# Mutating a minibinder against a Bacillales nucleotidyltransferase

The target is a nucleotidyltransferase from Bacillales.

Target sequence: MPRMAAEGTILKDTDGFIISVKNEAQRLLDAGPEGWPKDTVDIKRYFITDALEDFLGSSYRAEDLFIAGTLAELISEFYLRTNGQWIGASKWVVRALKRFNGEFADNFVEAFDSFYRTGDKSKIVSLADEVLHPYGGRLFAGFSIGKDQAYSRNC

Starting binder sequence: VSSSERRRILALLEEVRSGEGGSPSDTISALREAVRIAQKDEELQPIVGSFLMALVDGDDDDDN

Backbone model:
Amino acid sequence: MPRMAAEGTILKDTDGFIISVKNEAQRLLDAGPEGWPKDTVDIKRYFITDALEDFLGSSYRAEDLFIAGTLAELISEFYLRTNGQWIGASKWVVRALKRFNGEFADNFVEAFDSFYRTGDKSKIVSLADEVLHPYGGRLFAGFSIGKDQAYSRNC
Amino acid sequence: VSSSERRRILALLEEVRSGEGGSPSDTISALREAVRIAQKDEELQPIVGSFLMALVDGDDDDDN
Repeated sequence: MPRMAAEGTILKDTDGFIISVKNEAQRLLDAGPEGWPKDTVDIKRYFITDALEDFLGSSYRAEDLFIAGTLAELISEFYLRTNGQWIGASKWVVRALKRFNGEFADNFVEAFDSFYRTGDKSKIVSLADEVLHPYGGRLFAGFSIGKDQAYSRNC
Repeated sequence: VSSSERRRILALLEEVRSGEGGSPSDTISALREAVRIAQKDEELQPIVGSFLMALVDGDDDDDN
């Protein structure tokens, strides 16, 4: 086994290195990503609203299962990004929520767990309206998304 | 996002994970660059956000 030792693959100061990298990662987490401009917030409100309309208008469970998945992604993204927080994927969705607001994270998990077990949509709908409320609530298609678009549609 | 931008961010994150940059300064620079790219490309936000949280928590693989 001398050739494995001669490759020298383990030569770093791990304690100072790990602490330095963790400290920088913590600083970047605390700083947050760049905030969304208003146009992006409005587009994301529309996407949540559009998915909610599909969800409320459907009584076909096979579709509802996937619309709920879309709502989970859109709602968590909207809540975190409008609060200056990094978003995550997979297991990091709930972990990001818990890191920022444990009560909201519990409500988020309960809303989707309740729907997947029982078909009750009401907690997901309330959750969506809660995150949208500070930004003007639901935003439906045909509202002014840009001033030049409003002119062409009203003709 | 282009496949080359995705490959670049994954290479930067692997450099951070492995410490291949050789010093804390090089690894920190790679991490900052990955964050800078993610600010411009919203599709990369969940990847970089997950990676930052994993670095801080130190238990990325324990939950799988």

All structures here are computer models, and every effect on binding is predicted from them rather than measured.

## Step 1: V35Y, L52V, D57T

Q: Is predicted binding to the target lower or higher after the binder mutations V35Y, L52V and D57T?

A: Lower, so the starting design remains the parent sequence. Y35 adds hydrogen bonds to target W86 and the L28 backbone, but the shorter V52 no longer reaches either residue. T57 also gives up a salt bridge to target R99. Either loss could outweigh the new bonds.

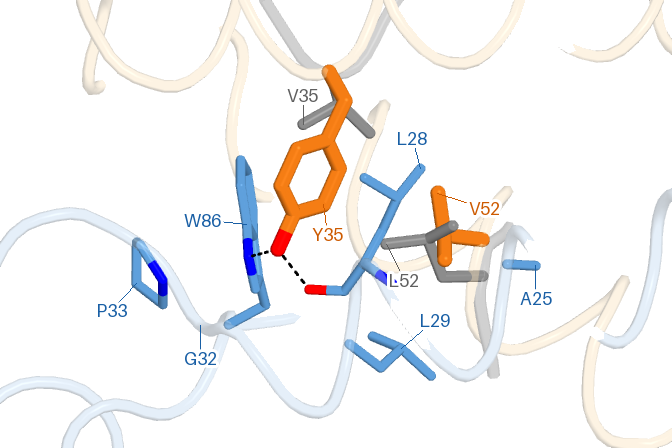
V35Y and L52V near target A25, L28, L29 and W86, with old side chains gray, new ones orange and target residues blue. The close-ups each come from a single predicted structure, whose polar contacts are dashed; the text goes by what most predictions agree on, which may be fewer bonds.

## Step 2: E42D, L52F

Q: Would you expect E42D and L52F to help this binder engage the target?

A: No, they should hinder engagement severely, and both are dropped. Binder L52 nestles among target A25, L28, L29 and W86, whereas F52 meets only L28, which binder L31 stops touching. The rigid ring probably fits this hydrophobic patch poorly. D42 switches its salt bridge from target R81 to K44 and lies near the negative E77, which may add repulsion.

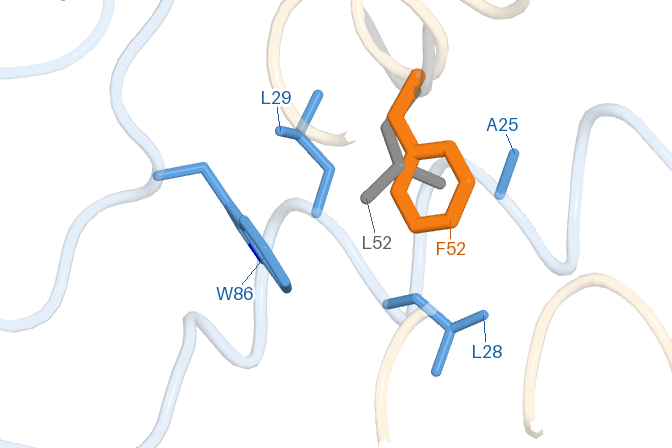
L52F beside target A25, L28, L29 and W86.

## Step 3: G22W, S50Y

Q: What's the binding verdict on G22W and S50Y?

A: Unfavorable: weaker predicted binding, so the parent sequence stands. In binder helix 3, Y50 still touches target W92 but loses serine's hydrogen bond to the A89 backbone. Binder L31 also parts from target A25 and L28. The loop residue W22 merely grazes target F17, apparently too little to compensate.

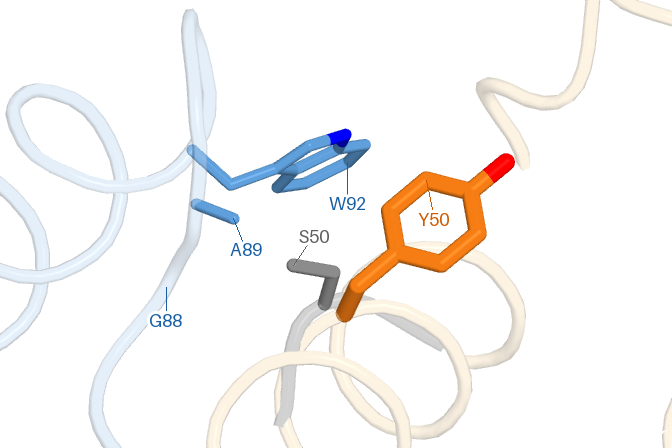
S50Y beside target G88, A89 and W92.

## Step 4: L52E, V56M

Q: Is binding lower or higher after L52E and V56M?

A: Much lower in the prediction, and neither is kept. M56 retains valine's contacts with target A25, Q26 and L29, while E52 loses target A25 and L28. The likelier culprit is glutamate, since a charge is costly to bury among nonpolar side chains.

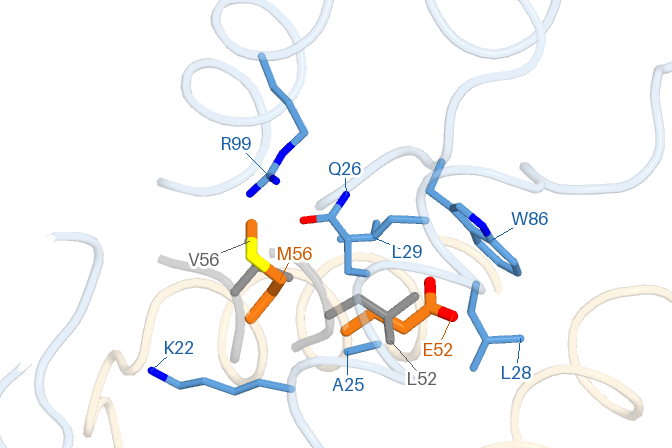
L52E and V56M near target A25, Q26, L28, L29 and W86.

## Step 5: E20M, D63N

Q: Should E20M and D63N help the binder engage?

A: No, predicted engagement seems unaffected, and the parent sequence stays. Binder loop position 20 has no stable contact in either form. N63 loses the salt bridge to target R95, suggesting that this charge pair at the binder's tail contributes little.

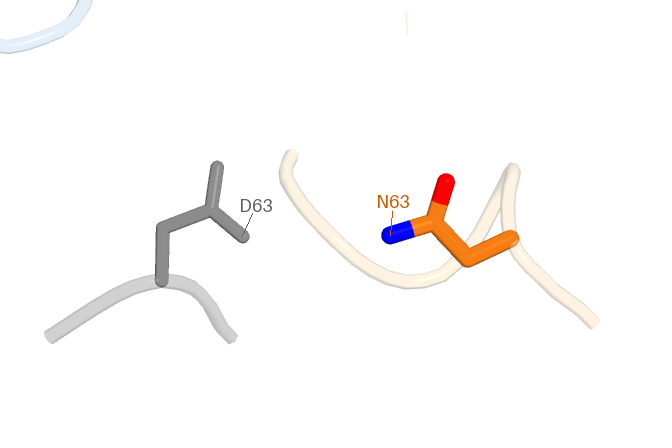
D63N, with the old binder laid onto the new pose and no target residue close enough to draw.

## Step 6: L31E, S50D, D60E

Q: What's the binding verdict on L31E, S50D and D60E?

A: Unfavorable: modelled binding weakens, and the set is discarded. In binder helix 2, E31 trades nonpolar contact with target A25 and L28 for a hydrogen bond to the A25 backbone and contact with E24, plausibly a poor exchange. D50 keeps the bond to target A89, though its charge may carry a cost. Binder position 60 only shifts a glancing contact from target K91 to R95.

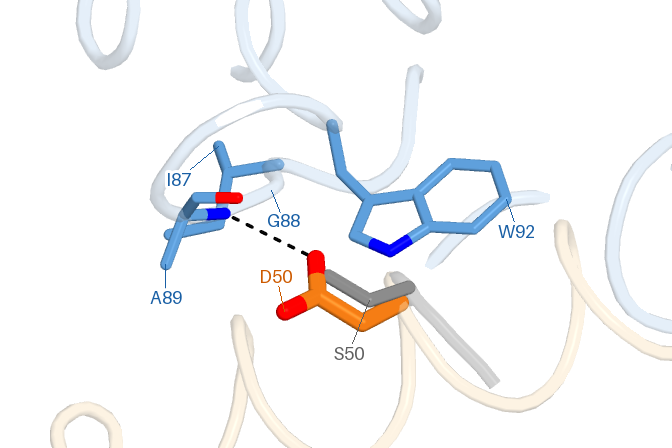
S50D beside target I87, G88, A89 and W92.

## Step 7: A38G, G49A, N64Q

Q: Is binding lower or higher after A38G, G49A and N64Q?

A: Neither; it is predicted to be essentially the same, so none carries forward. Binder A49 and Q39 settle against target W86 as G38 and V48 lose touch with it, and Q64 stays free. The binder also loses Q39's contact with target P33 and E42's salt bridge to target R81. Gains and losses may cancel.

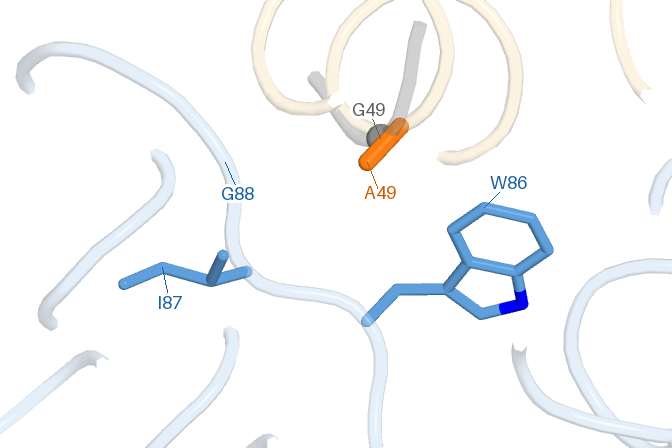
G49A beside target W86, I87 and G88.

## Step 8: V35D, E42G, P46F

Q: Would you expect V35D, E42G and P46F to help engagement?

A: No, they should hinder it, and the parent sequence is retained. D35 puts a charge against hydrophobic target L28 and W86, and G42 forfeits the salt bridge to target R81. These costs seem to exceed any benefit from F46 reaching target E77 or binder Q45 hydrogen bonding to R81.

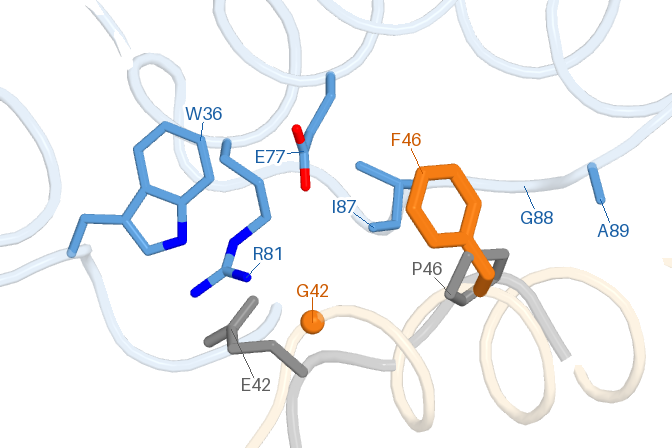
P46F and E42G near target E77, R81, I87, G88 and A89.

## Step 9: G49K, N64F

Q: What's the binding verdict on G49K and N64F?

A: Strongly unfavorable: far weaker predicted binding, so both are rejected. F64 finds no lasting partner. K49 lies against target W86 and I87 and bonds to the W86 backbone, but approaches the positive R99. Binder S50 loses target A89 and W92, and binder P46 loses target G88. Since alanine seems tolerated at 49, lysine's length and charge probably disturb its neighbors.

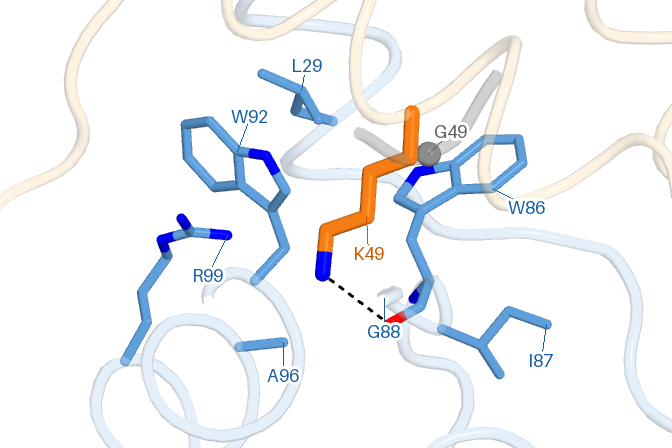
G49K among target W86, I87, G88, W92 and R99.

## Step 10: G22E, D59E

Q: Is binding lower or higher after G22E and D59E?

A: Neither; computed binding is about the same, and the parent sequence stands. E22 stays clear of the target, while E59 drops a salt bridge to target R95. As in step 5, a charge pair in the tail looks dispensable.

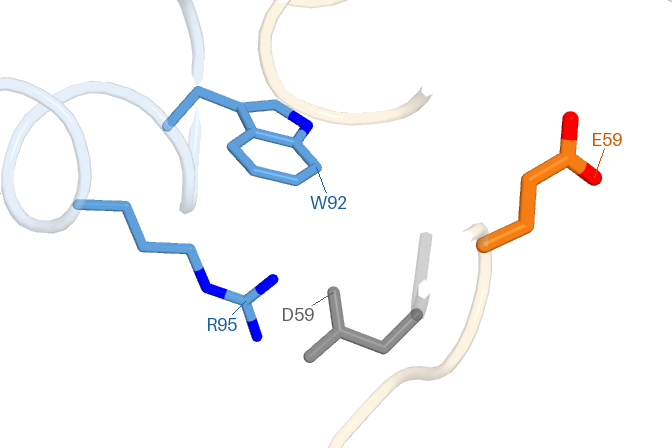
D59E near target W92 and R95.

## Step 11: G22E, V48I, D63S

Q: Would you expect G22E, V48I and D63S to help the binder engage?

A: No, modelled engagement seems unaffected, and none is adopted. In binder helix 3, I48 rests against target W86 as valine does, preserving the nonpolar character. E22 again has no stable contact, and S63 sheds the salt bridge to target R95.

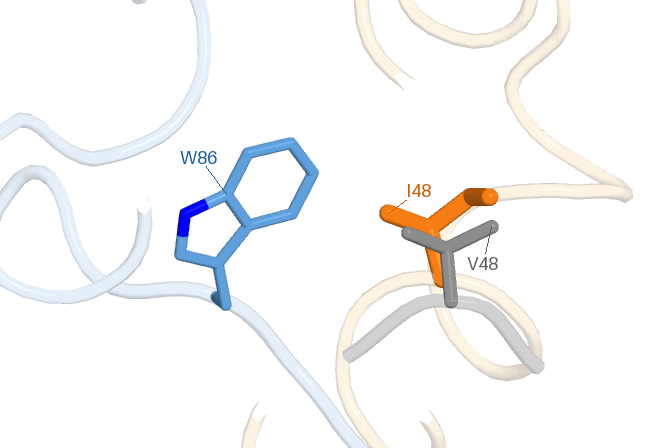
V48I beside target W86.

## Step 12: G22Q, E42W, S50I

Q: What's the binding verdict on G22Q, E42W and S50I?

A: Unfavorable: weaker binding is expected, so the parent sequence stays. I50 touches target G88, A89 and W92 but lacks a hydroxyl to bond with the A89 backbone. W42 replaces the salt bridge to target R81 with contact against K44, and Q22 only brushes target F17. Both lost polar interactions may matter.

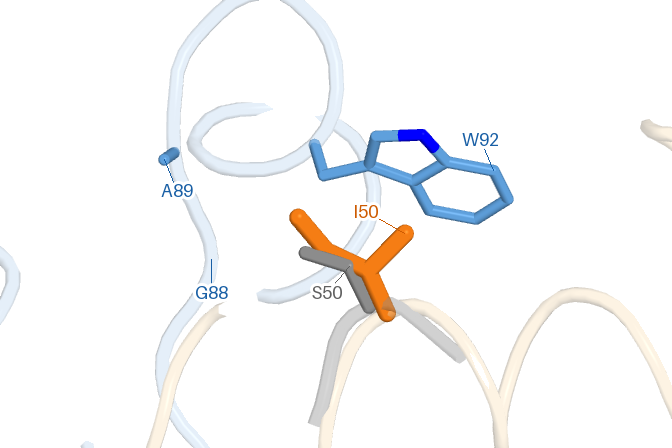
S50I beside target G88, A89 and W92.

## Step 13: P46K, L52M

Q: Is binding lower or higher after P46K and L52M?

A: Higher, by prediction, and this becomes the parent sequence. Unlike valine, phenylalanine and glutamate, M52 preserves contact with target A25, L28, L29 and W86, perhaps because its flexible nonpolar chain adapts to the patch. K46 keeps target I87 and G88 but loses A89, and binder Q39 loses target P33. Replacing proline may benefit helix 3, but these contacts do not explain the gain, and neither mutation is tested alone.

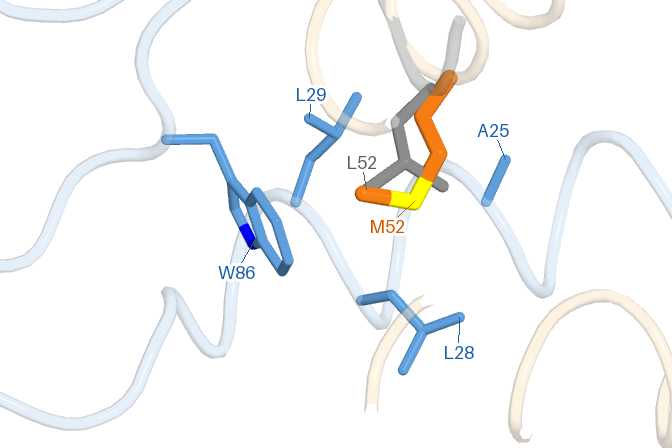
L52M beside target A25, L28, L29 and W86.

## Step 14: V1P, P24L, D59E

Q: Would you expect V1P, P24L and D59E to help engagement?

A: Yes, they should help, and all three join the parent sequence. In binder helix 2, L24 keeps target F17 and adds S20, which binder I28 releases. P1 has no stable contact. E59 loses the contacts D59 makes in the parent: salt bridges to target K91 and R95, and packing against W92. Leucine's larger nonpolar surface is a plausible, though unisolated, source of the gain.

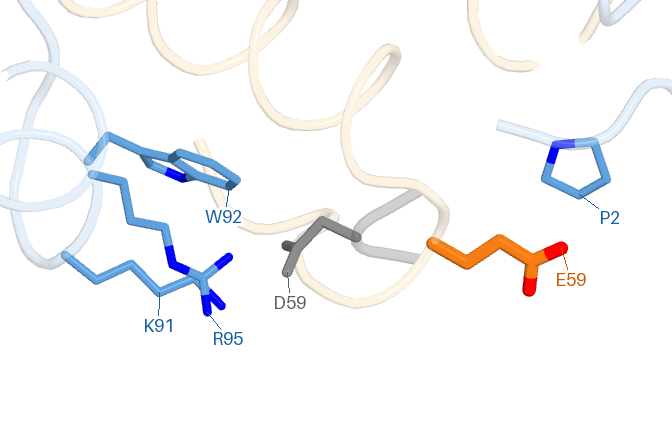
D59E near target K91, W92 and R95.

## Step 15: E20V, I28L

Q: What's the binding verdict on E20V and I28L?

A: Indifferent: no real change is predicted, so neither is kept. Binder L28 keeps target E24 and adds V21, while V20 loses a faint contact with target R3. Binder D61 also loses a hydrogen bond to target W92, possibly offsetting the extra packing.

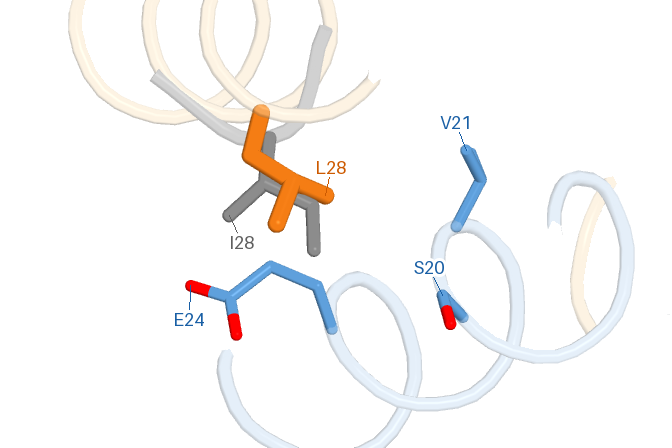
I28L beside target S20, V21 and E24.

## Step 16: L24H, L31Q, Q39S

Q: Is binding lower or higher after L24H, L31Q and Q39S?

A: Lower in the model, so the parent sequence stands. Q31 bonds to the backbone of target V21 but leaves A25 and L28, and the shorter S39 loses the hydrogen bond to target E34's backbone. H24 adds target G16 and binder L55 gains target V21, apparently without compensating. As with L31E, a polar residue seems a poor substitute for leucine at 31.

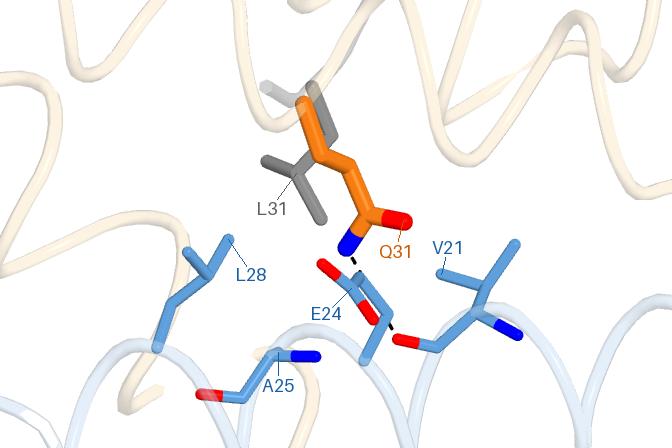
L31Q beside target V21, E24, A25 and L28.

## The resulting design

The best design comes from step 14. It carries V1P, P24L, P46K, L52M and D59E, has a confidently modelled interface, and is predicted to bind better than the start.

Final binder sequence: PSSSERRRILALLEEVRSGEGGSLSDTISALREAVRIAQKDEELQKIVGSFMMALVDGEDDDDN

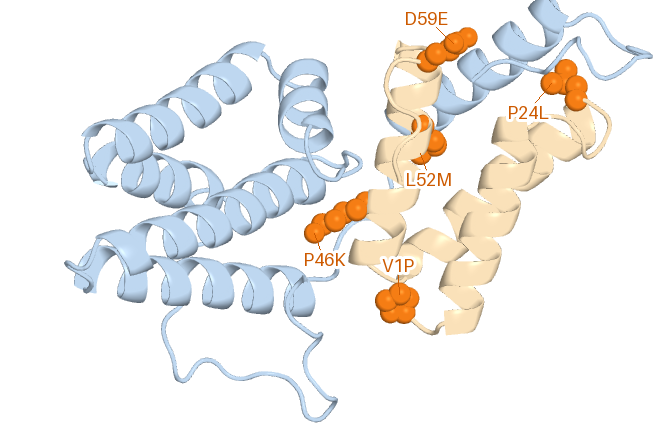
The final complex, with the target pale blue, the binder pale orange and side chains that differ from the start as orange spheres.

## What this target wants from a binder

The predictions favor a nonpolar face on binder helices 2 and 3, with L31, V35, V48, M52, M53 and V56 covering target A25, L28, L29 and W86. Position 52 suits methionine or leucine, and leucine at 24, against target F17 and S20, accompanies a gain. A small residue at 49 is preferred, as is serine at 50, bonded to target A89.

Around this core, the final model pairs binder R32 with target E24, K46 with target E73, D57 with target R95 and Q39 with the backbone of target E34. Salt bridges from binder positions 59 and 63 appear expendable.

Because mutations come in groups, individual effects remain inferences. Still, the predictions argue against polar residues at 31, charge at 35, lysine at 49, bulk or charge at 50, and shortened, aromatic or charged side chains at 52.